The target, a Pseudomonas HTH luxR-type domain-containing protein: MNNSIRTRESLYANPAHPLPQPMPTLTKKEQEILEWCARGKTSAEIALILNRSETTINFHMSNLRTKFDVTSRHAAVLKAIKLGLTLLP

The starting design, a 64-residue minibinder: MTEEEAERALRTLMRAMRTAQRLLKAAENSGDPRGIYRTLEIQERITDLFDAFDEELMAIRAAQ

Predicted starting complex, target first:
């Protein structure tokens, strides 16, 4: 499935006909963290993998949960998969 | 820089990010594509600063 409808429709703007599924716009860091979460890694594990503090990983995870409008990292991963974002290898 | 100063900087950037997210949501709600682009770029810069202070914090902790 491609996201060309959202991308192309957004470029030419049709606000009177809203699309039902905004894919949230992720920072590079958010996308990287989300990919590790999808692989089942904990914040502590991701911190070790990326050589960052667990605080930093939780910061990005909080931003992800806000962008997906969910309350858990598991829900954020499921919503990302549903929307066609980066998945497990 | 001390561990406490680095930690304070990270908390300050967390607050800045919450503001940037509210601005992005407002731009999305108003259909303002330029505002969306600019606030996303601001978020990217905040994450770059966060990473830089986190690298410093990691270095401080490793020296202890």
């Amino acid at each position: 499935m491609n996201n060309s409808i959202r991308t192309r429709e957004s470029l030419y703007a049709n606000p009177a006909h809203p699309l039902p599924q905004p894919m949230p716009t992720l920072t590079k860091k958010e996308q990287e963290i989300l990919e590790w979460c999808a692989r089942g890694k904990t914040s502590a594990e991701i911190a070790l993998i990326l050589n960052r503090s667990e605080t930093t990983i939780n910061f990005h995870m909080s931003n992800l949960r806000t962008k997906f409008d969910v309350t858990s990292r598991h829900a954020a991963v499921l919503k990302a998969i549903k929307l066609g974002l980066t998945l497990l290898p | 820089m001390t561990e406490e100063e680095a930690e304070r900087a990270l908390r300050t950037l967390m607050r800045a990010m919450r503001t940037a997210q509210r601005l992005l949501k407002a731009a999305e709600n108003s259909g303002d594509p330029r505002g969306i682009y600019r606030t996303l770029e601001i978020q990217e810069r905040i994450t770059d600063l966060f990473d830089a202070f986190d690298e410093e914090l990691m270095a401080i902790r490793a020296a202890q």

The site on the target was a helical surface around T56, F59 and H60, flanked by loop residues T25 to T27 and N51 to S53 and dotted with positive charges such as K29, R52 and K67. The binder met it mainly with helix 2, supported by helix 1. All structures and outcomes here were computed, and none was measured. Each mutant was built on and compared with the reference, the best design up to that point.

## Mutant 1: F50R

In the starting design, F50 on binder helix 2 rested against target T56 and F59. With arginine there, computed binding went down. The binder could no longer be placed reliably, perhaps because a flexible, charged side chain is a poor partner for the target's aromatic ring.

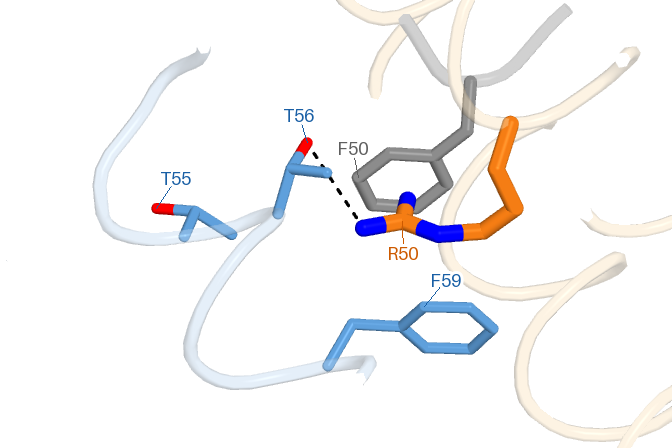
F50R beside target T55, T56 and F59, with the old side chain in gray, the new one in orange and target residues in blue. The close-ups each come from a single predicted structure, whose polar contacts are dashed; the text counts only contacts that most of the models share.

## Mutant 2: M17V

M17 reached target F59 from helix 1. Valine left computed binding about level, and the mutation was not kept. V17 still touched F59, suggesting that a smaller hydrophobic group could do the same job.

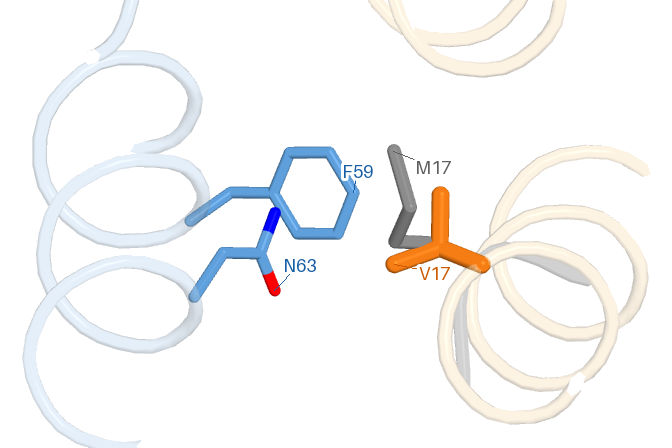
M17V with target F59 and N63.

## Mutant 3: F50S

Serine replaced the ring that lay against target T56 and F59. Computed binding fell. As with arginine, the binder's placement became uncertain, so the likely problem in both cases was the loss of a broad nonpolar surface.

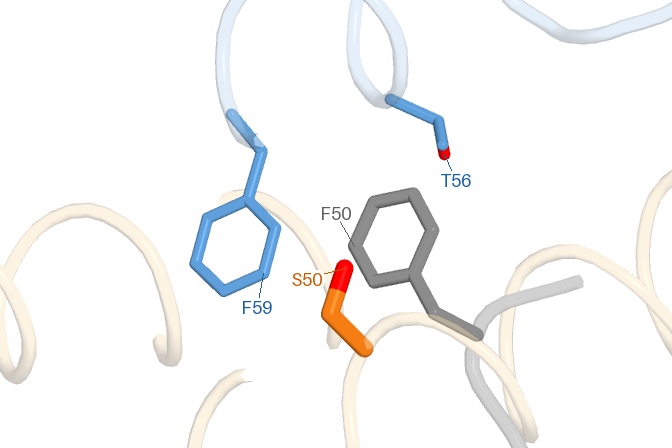
F50S near target T56 and F59.

## Mutant 4: E55K

This mutation reversed the charge of E55 on helix 2, which formed a salt bridge with target R52. Computed binding went up sharply, and the mutant became the reference. K55 lay along R52 and hydrogen-bonded to the backbone of target N51, while binder D48 gained a salt bridge to R52. Lysine beside arginine looks unfavorable, but its long chain can pack while its tip donates a hydrogen bond. Removing the glutamate may also have freed R52 to pair with D48.

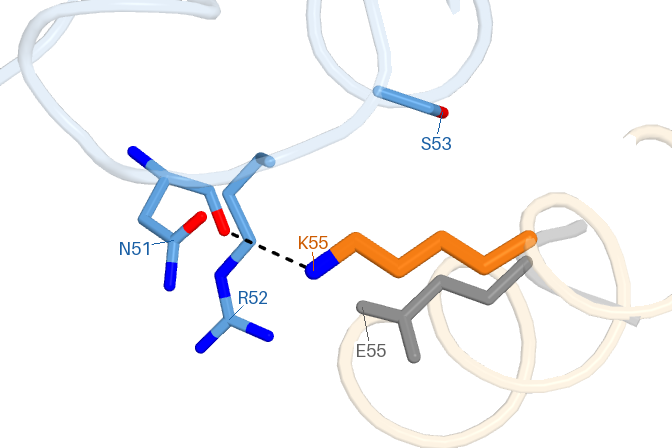
E55K with target N51, R52 and S53, the old binder overlaid on the new pose.

## Mutant 5: L24F

In the new reference, L24 on helix 1 touched target T25. Phenylalanine sent computed binding far down. The ring found no stable contact, the binder shifted, and binder E28 lost its hydrogen bond to T25. The larger side chain probably did not fit beside this loop.

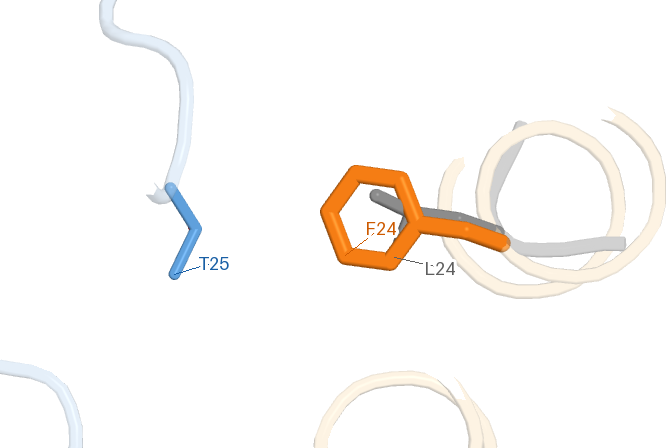
L24F near target T25, the old binder overlaid on the new pose.

## Mutant 6: D48A

Alanine removed the helix 2 carboxylate that had paired with target R52 since E55K. Computed binding dropped steeply. A48 made no lasting contact, the pose moved, and binder T47 came away from target F59 and H60. The salt bridge may have helped hold the helix in position.

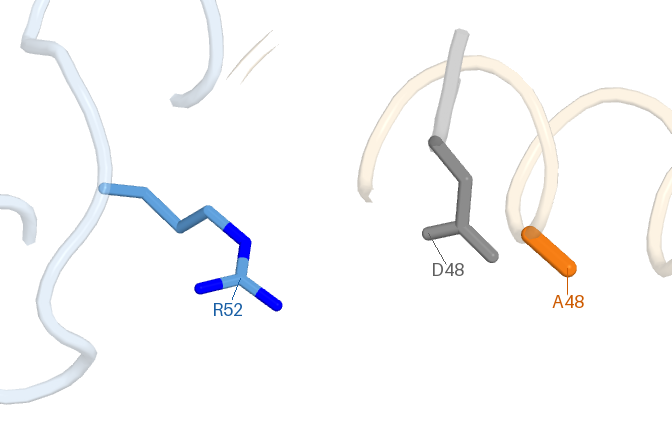
D48A beside target R52.

## Mutant 7: D51E

D51, on helix 2, formed a salt bridge with target R52 and hydrogen bonds with target S53 and T56. Lengthening it by one carbon brought computed binding down a long way. E51 kept the salt bridge and still touched T56, but the hydrogen bonds were gone. Charge alone was apparently not enough without aspartate's shorter reach.

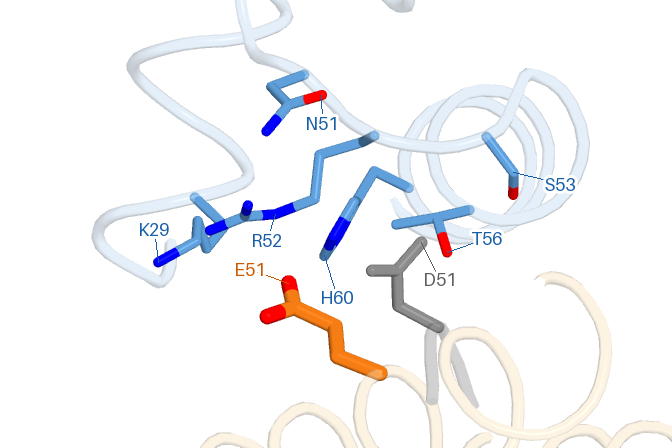
D51E among target residues including R52, S53 and T56.

## Mutant 8: F50Y

Tyrosine added a hydroxyl to the ring that sat against target T55, T56 and F59. The result was a large fall in computed binding. Y50 retained only F59, and neighboring binder D51 lost its bond to the backbone of target S53. Together with the arginine and serine mutants, this suggested a snug spot that suits a wholly nonpolar ring.

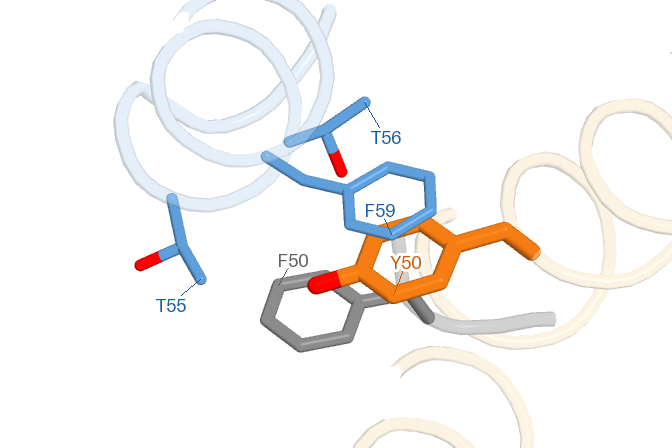
F50Y with target T55, T56 and F59.

## Mutant 9: L40R

L40 on helix 2 lay across target T25 and T27. Computed binding went down markedly with arginine. R40 held on to T25 alone, and binder L24 and E28 both lost their contacts with that threonine. A long, charged side chain seems to have disturbed the packing around the loop.

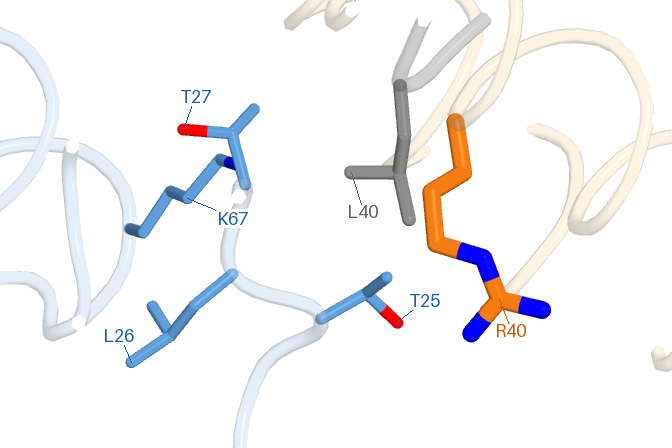
L40R near target T25, L26, T27 and K67.

## Mutant 10: D51W

Tryptophan took the place of the aspartate bonded to target R52, S53 and T56. Computed binding fell heavily. W51 leaned on R52 and T56 but made neither the salt bridge nor the hydrogen bonds. As with D51E, losing that polar network was the likely cost.

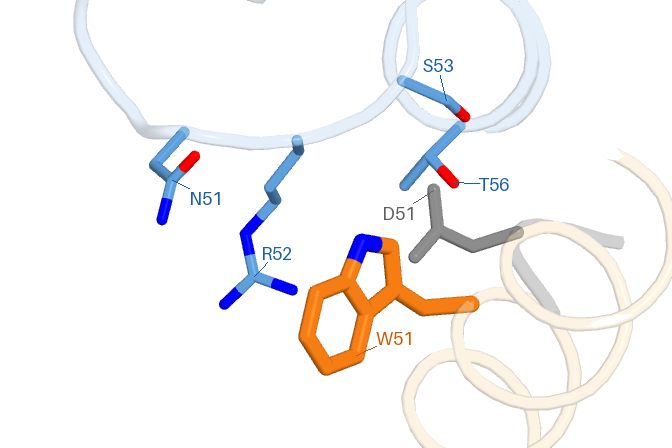
D51W with target N51, R52, S53 and T56.

## Mutant 11: E44V

E44 on helix 2 touched target T27 and hydrogen-bonded to the backbone of target K28 and K29. Valine drove computed binding far down, and no dependable pose emerged. Backbone NH groups at the start of a helix are good partners for a carboxylate, so valine's inability to accept their hydrogen bonds probably mattered.

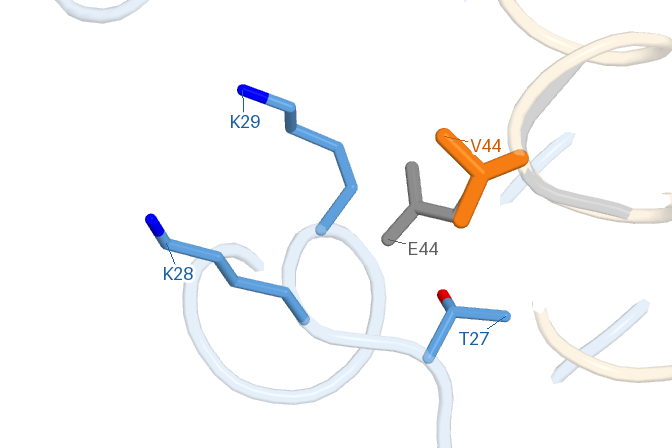
E44V with target T27, K28 and K29, the mutant overlaid on the reference pose.

## Mutant 12: E44T

Threonine put a short polar side chain where glutamate had met target T27, K28 and K29. Computed binding again dropped sharply. T44 had no consistent contact with the target. Its hydroxyl can form hydrogen bonds, but it presumably lacked the reach and charge to stand in for glutamate.

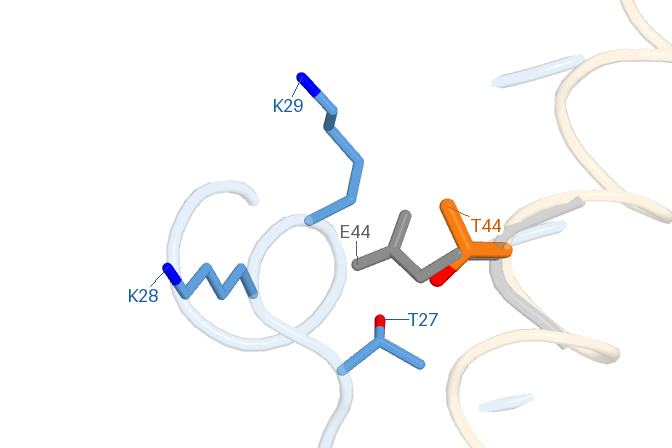
E44T beside target T27, K28 and K29.

## Mutant 13: T47S

T47, on helix 2, nestled against target F59 and H60. Trimming it to serine lowered computed binding. S47 only grazed target K29 and H60, which suggests that threonine's methyl group had supplied useful packing.

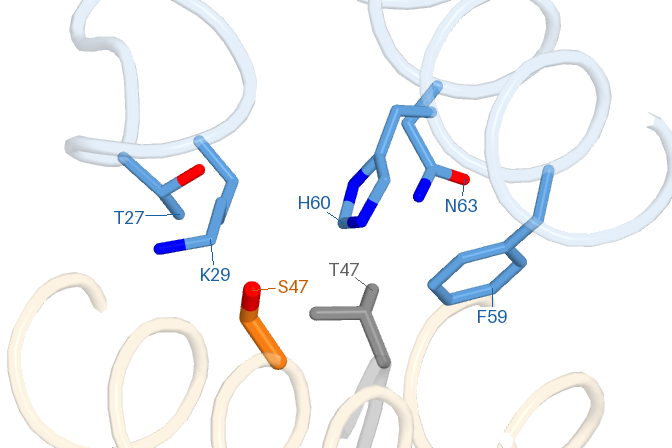
T47S among target residues including K29, F59 and H60.

## Mutant 14: L24I

Isoleucine moved the branch point of the leucine touching target T25. Computed binding went down steeply. I24 still touched T25, while elsewhere binder E44 lost its bond to the backbone of target K29 and binder Q21 gained one to target N63. These contacts do not readily explain so large a drop.

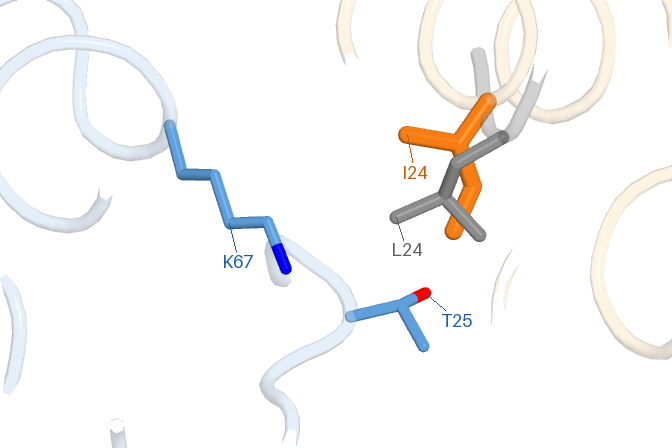
L24I with target T25 and K67.

## Mutant 15: T47Y

Tyrosine placed a large ring where threonine had met target F59 and H60. Computed binding rose, making E55K/T47Y the reference. Y47 kept both contacts, added packing against target E30, and hydrogen-bonded to E30 and target N63. The ring probably filled space that threonine and serine left open, carrying its hydroxyl out to polar partners.

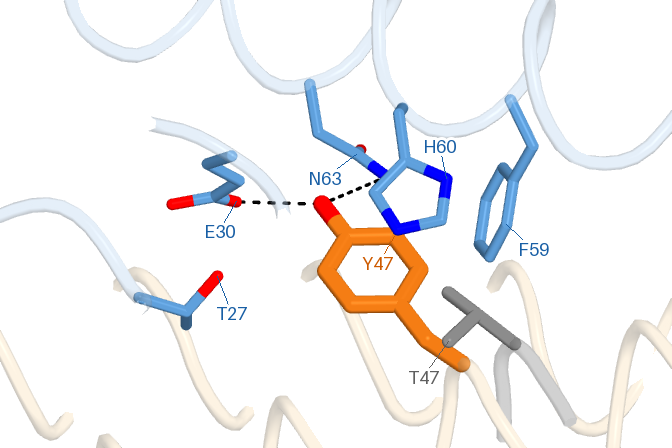
T47Y among target residues including E30, F59, H60 and N63.

## Mutant 16: E44R

In this reference, E44 formed a salt bridge with target K29 as well as its backbone hydrogen bonds. Reversing its charge pulled computed binding far down. The binder took a different pose, in which R44 had no stable partner. Lost hydrogen bonds and repulsion from the target's lysines were plausible causes.

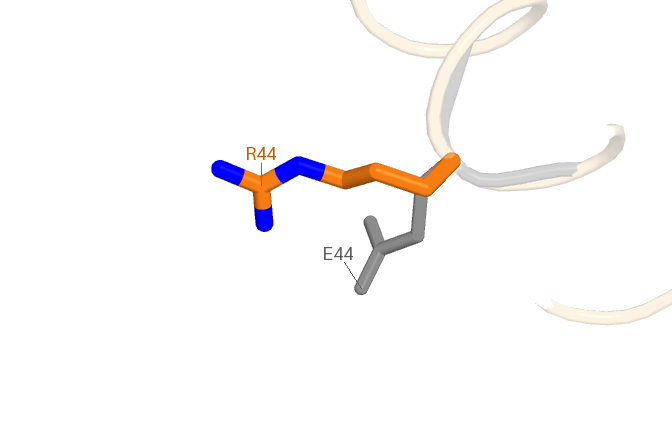
E44R with the old binder overlaid on the new pose and no target residue close enough to draw.

## Mutant 17: L40F

Phenylalanine enlarged the side chain spanning target T25 and T27. Computed binding went down. F40 kept both contacts and added target L26, so the contacts alone do not account for the decline. Leucine's shape may simply have suited the loop better.

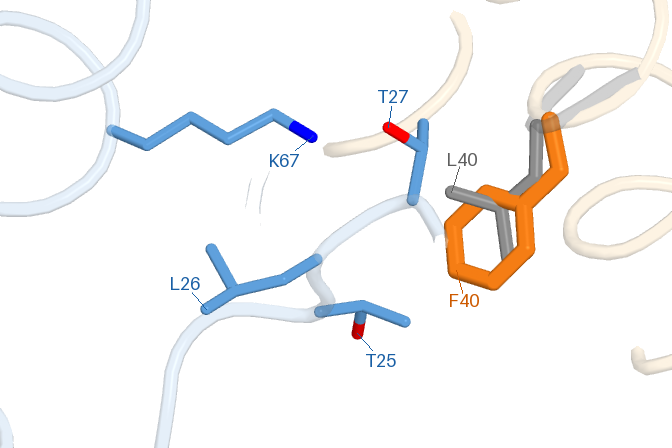
L40F with target T25, L26, T27 and K67.

## What this target wants

The best design carried E55K/T47Y, with computed binding far above that of the start and a confidently predicted interface.

Its sequence: MTEEEAERALRTLMRAMRTAQRLLKAAENSGDPRGIYRTLEIQERIYDLFDAFDKELMAIRAAQ

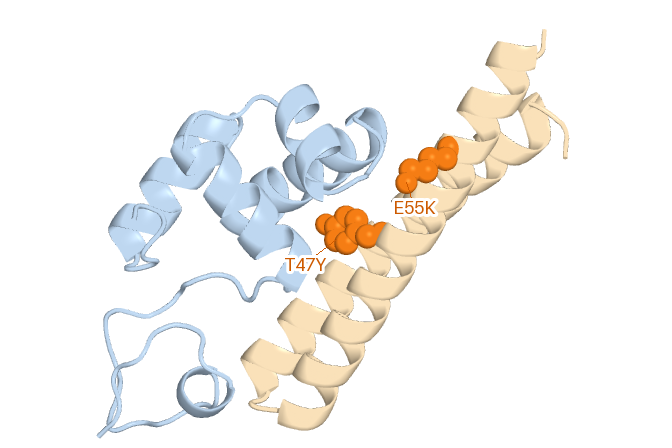
The final complex, with the target in pale blue, the binder in pale orange and the side chains changed by E55K/T47Y as orange spheres.

The predictions favored an interface carried by binder helix 2, with aromatic rings at its center. Phenylalanine at 50 covered target T55, T56 and F59, while tyrosine at 47 combined packing with hydrogen bonds. Around them, the preferred residues were well-placed acids: glutamate at 44 for the backbone of target K28 and K29, aspartate at 48 for target K29 and R52, and aspartate at 51 for target R52, S53 and T56. At binder position 55, however, lysine reaching the backbone of target N51 did better than another acid. Leucine was favored at binder positions 24 and 40, beside target T25, while 17 accepted methionine or valine.

The changes to avoid, by these predictions, were polar groups at binder position 50, a smaller residue at 47, loss of the acid at 44 or 48, a longer side chain at 51, and reshaping either leucine. Even substitutions as mild as D51E, F50Y and L24I cost a great deal of computed binding.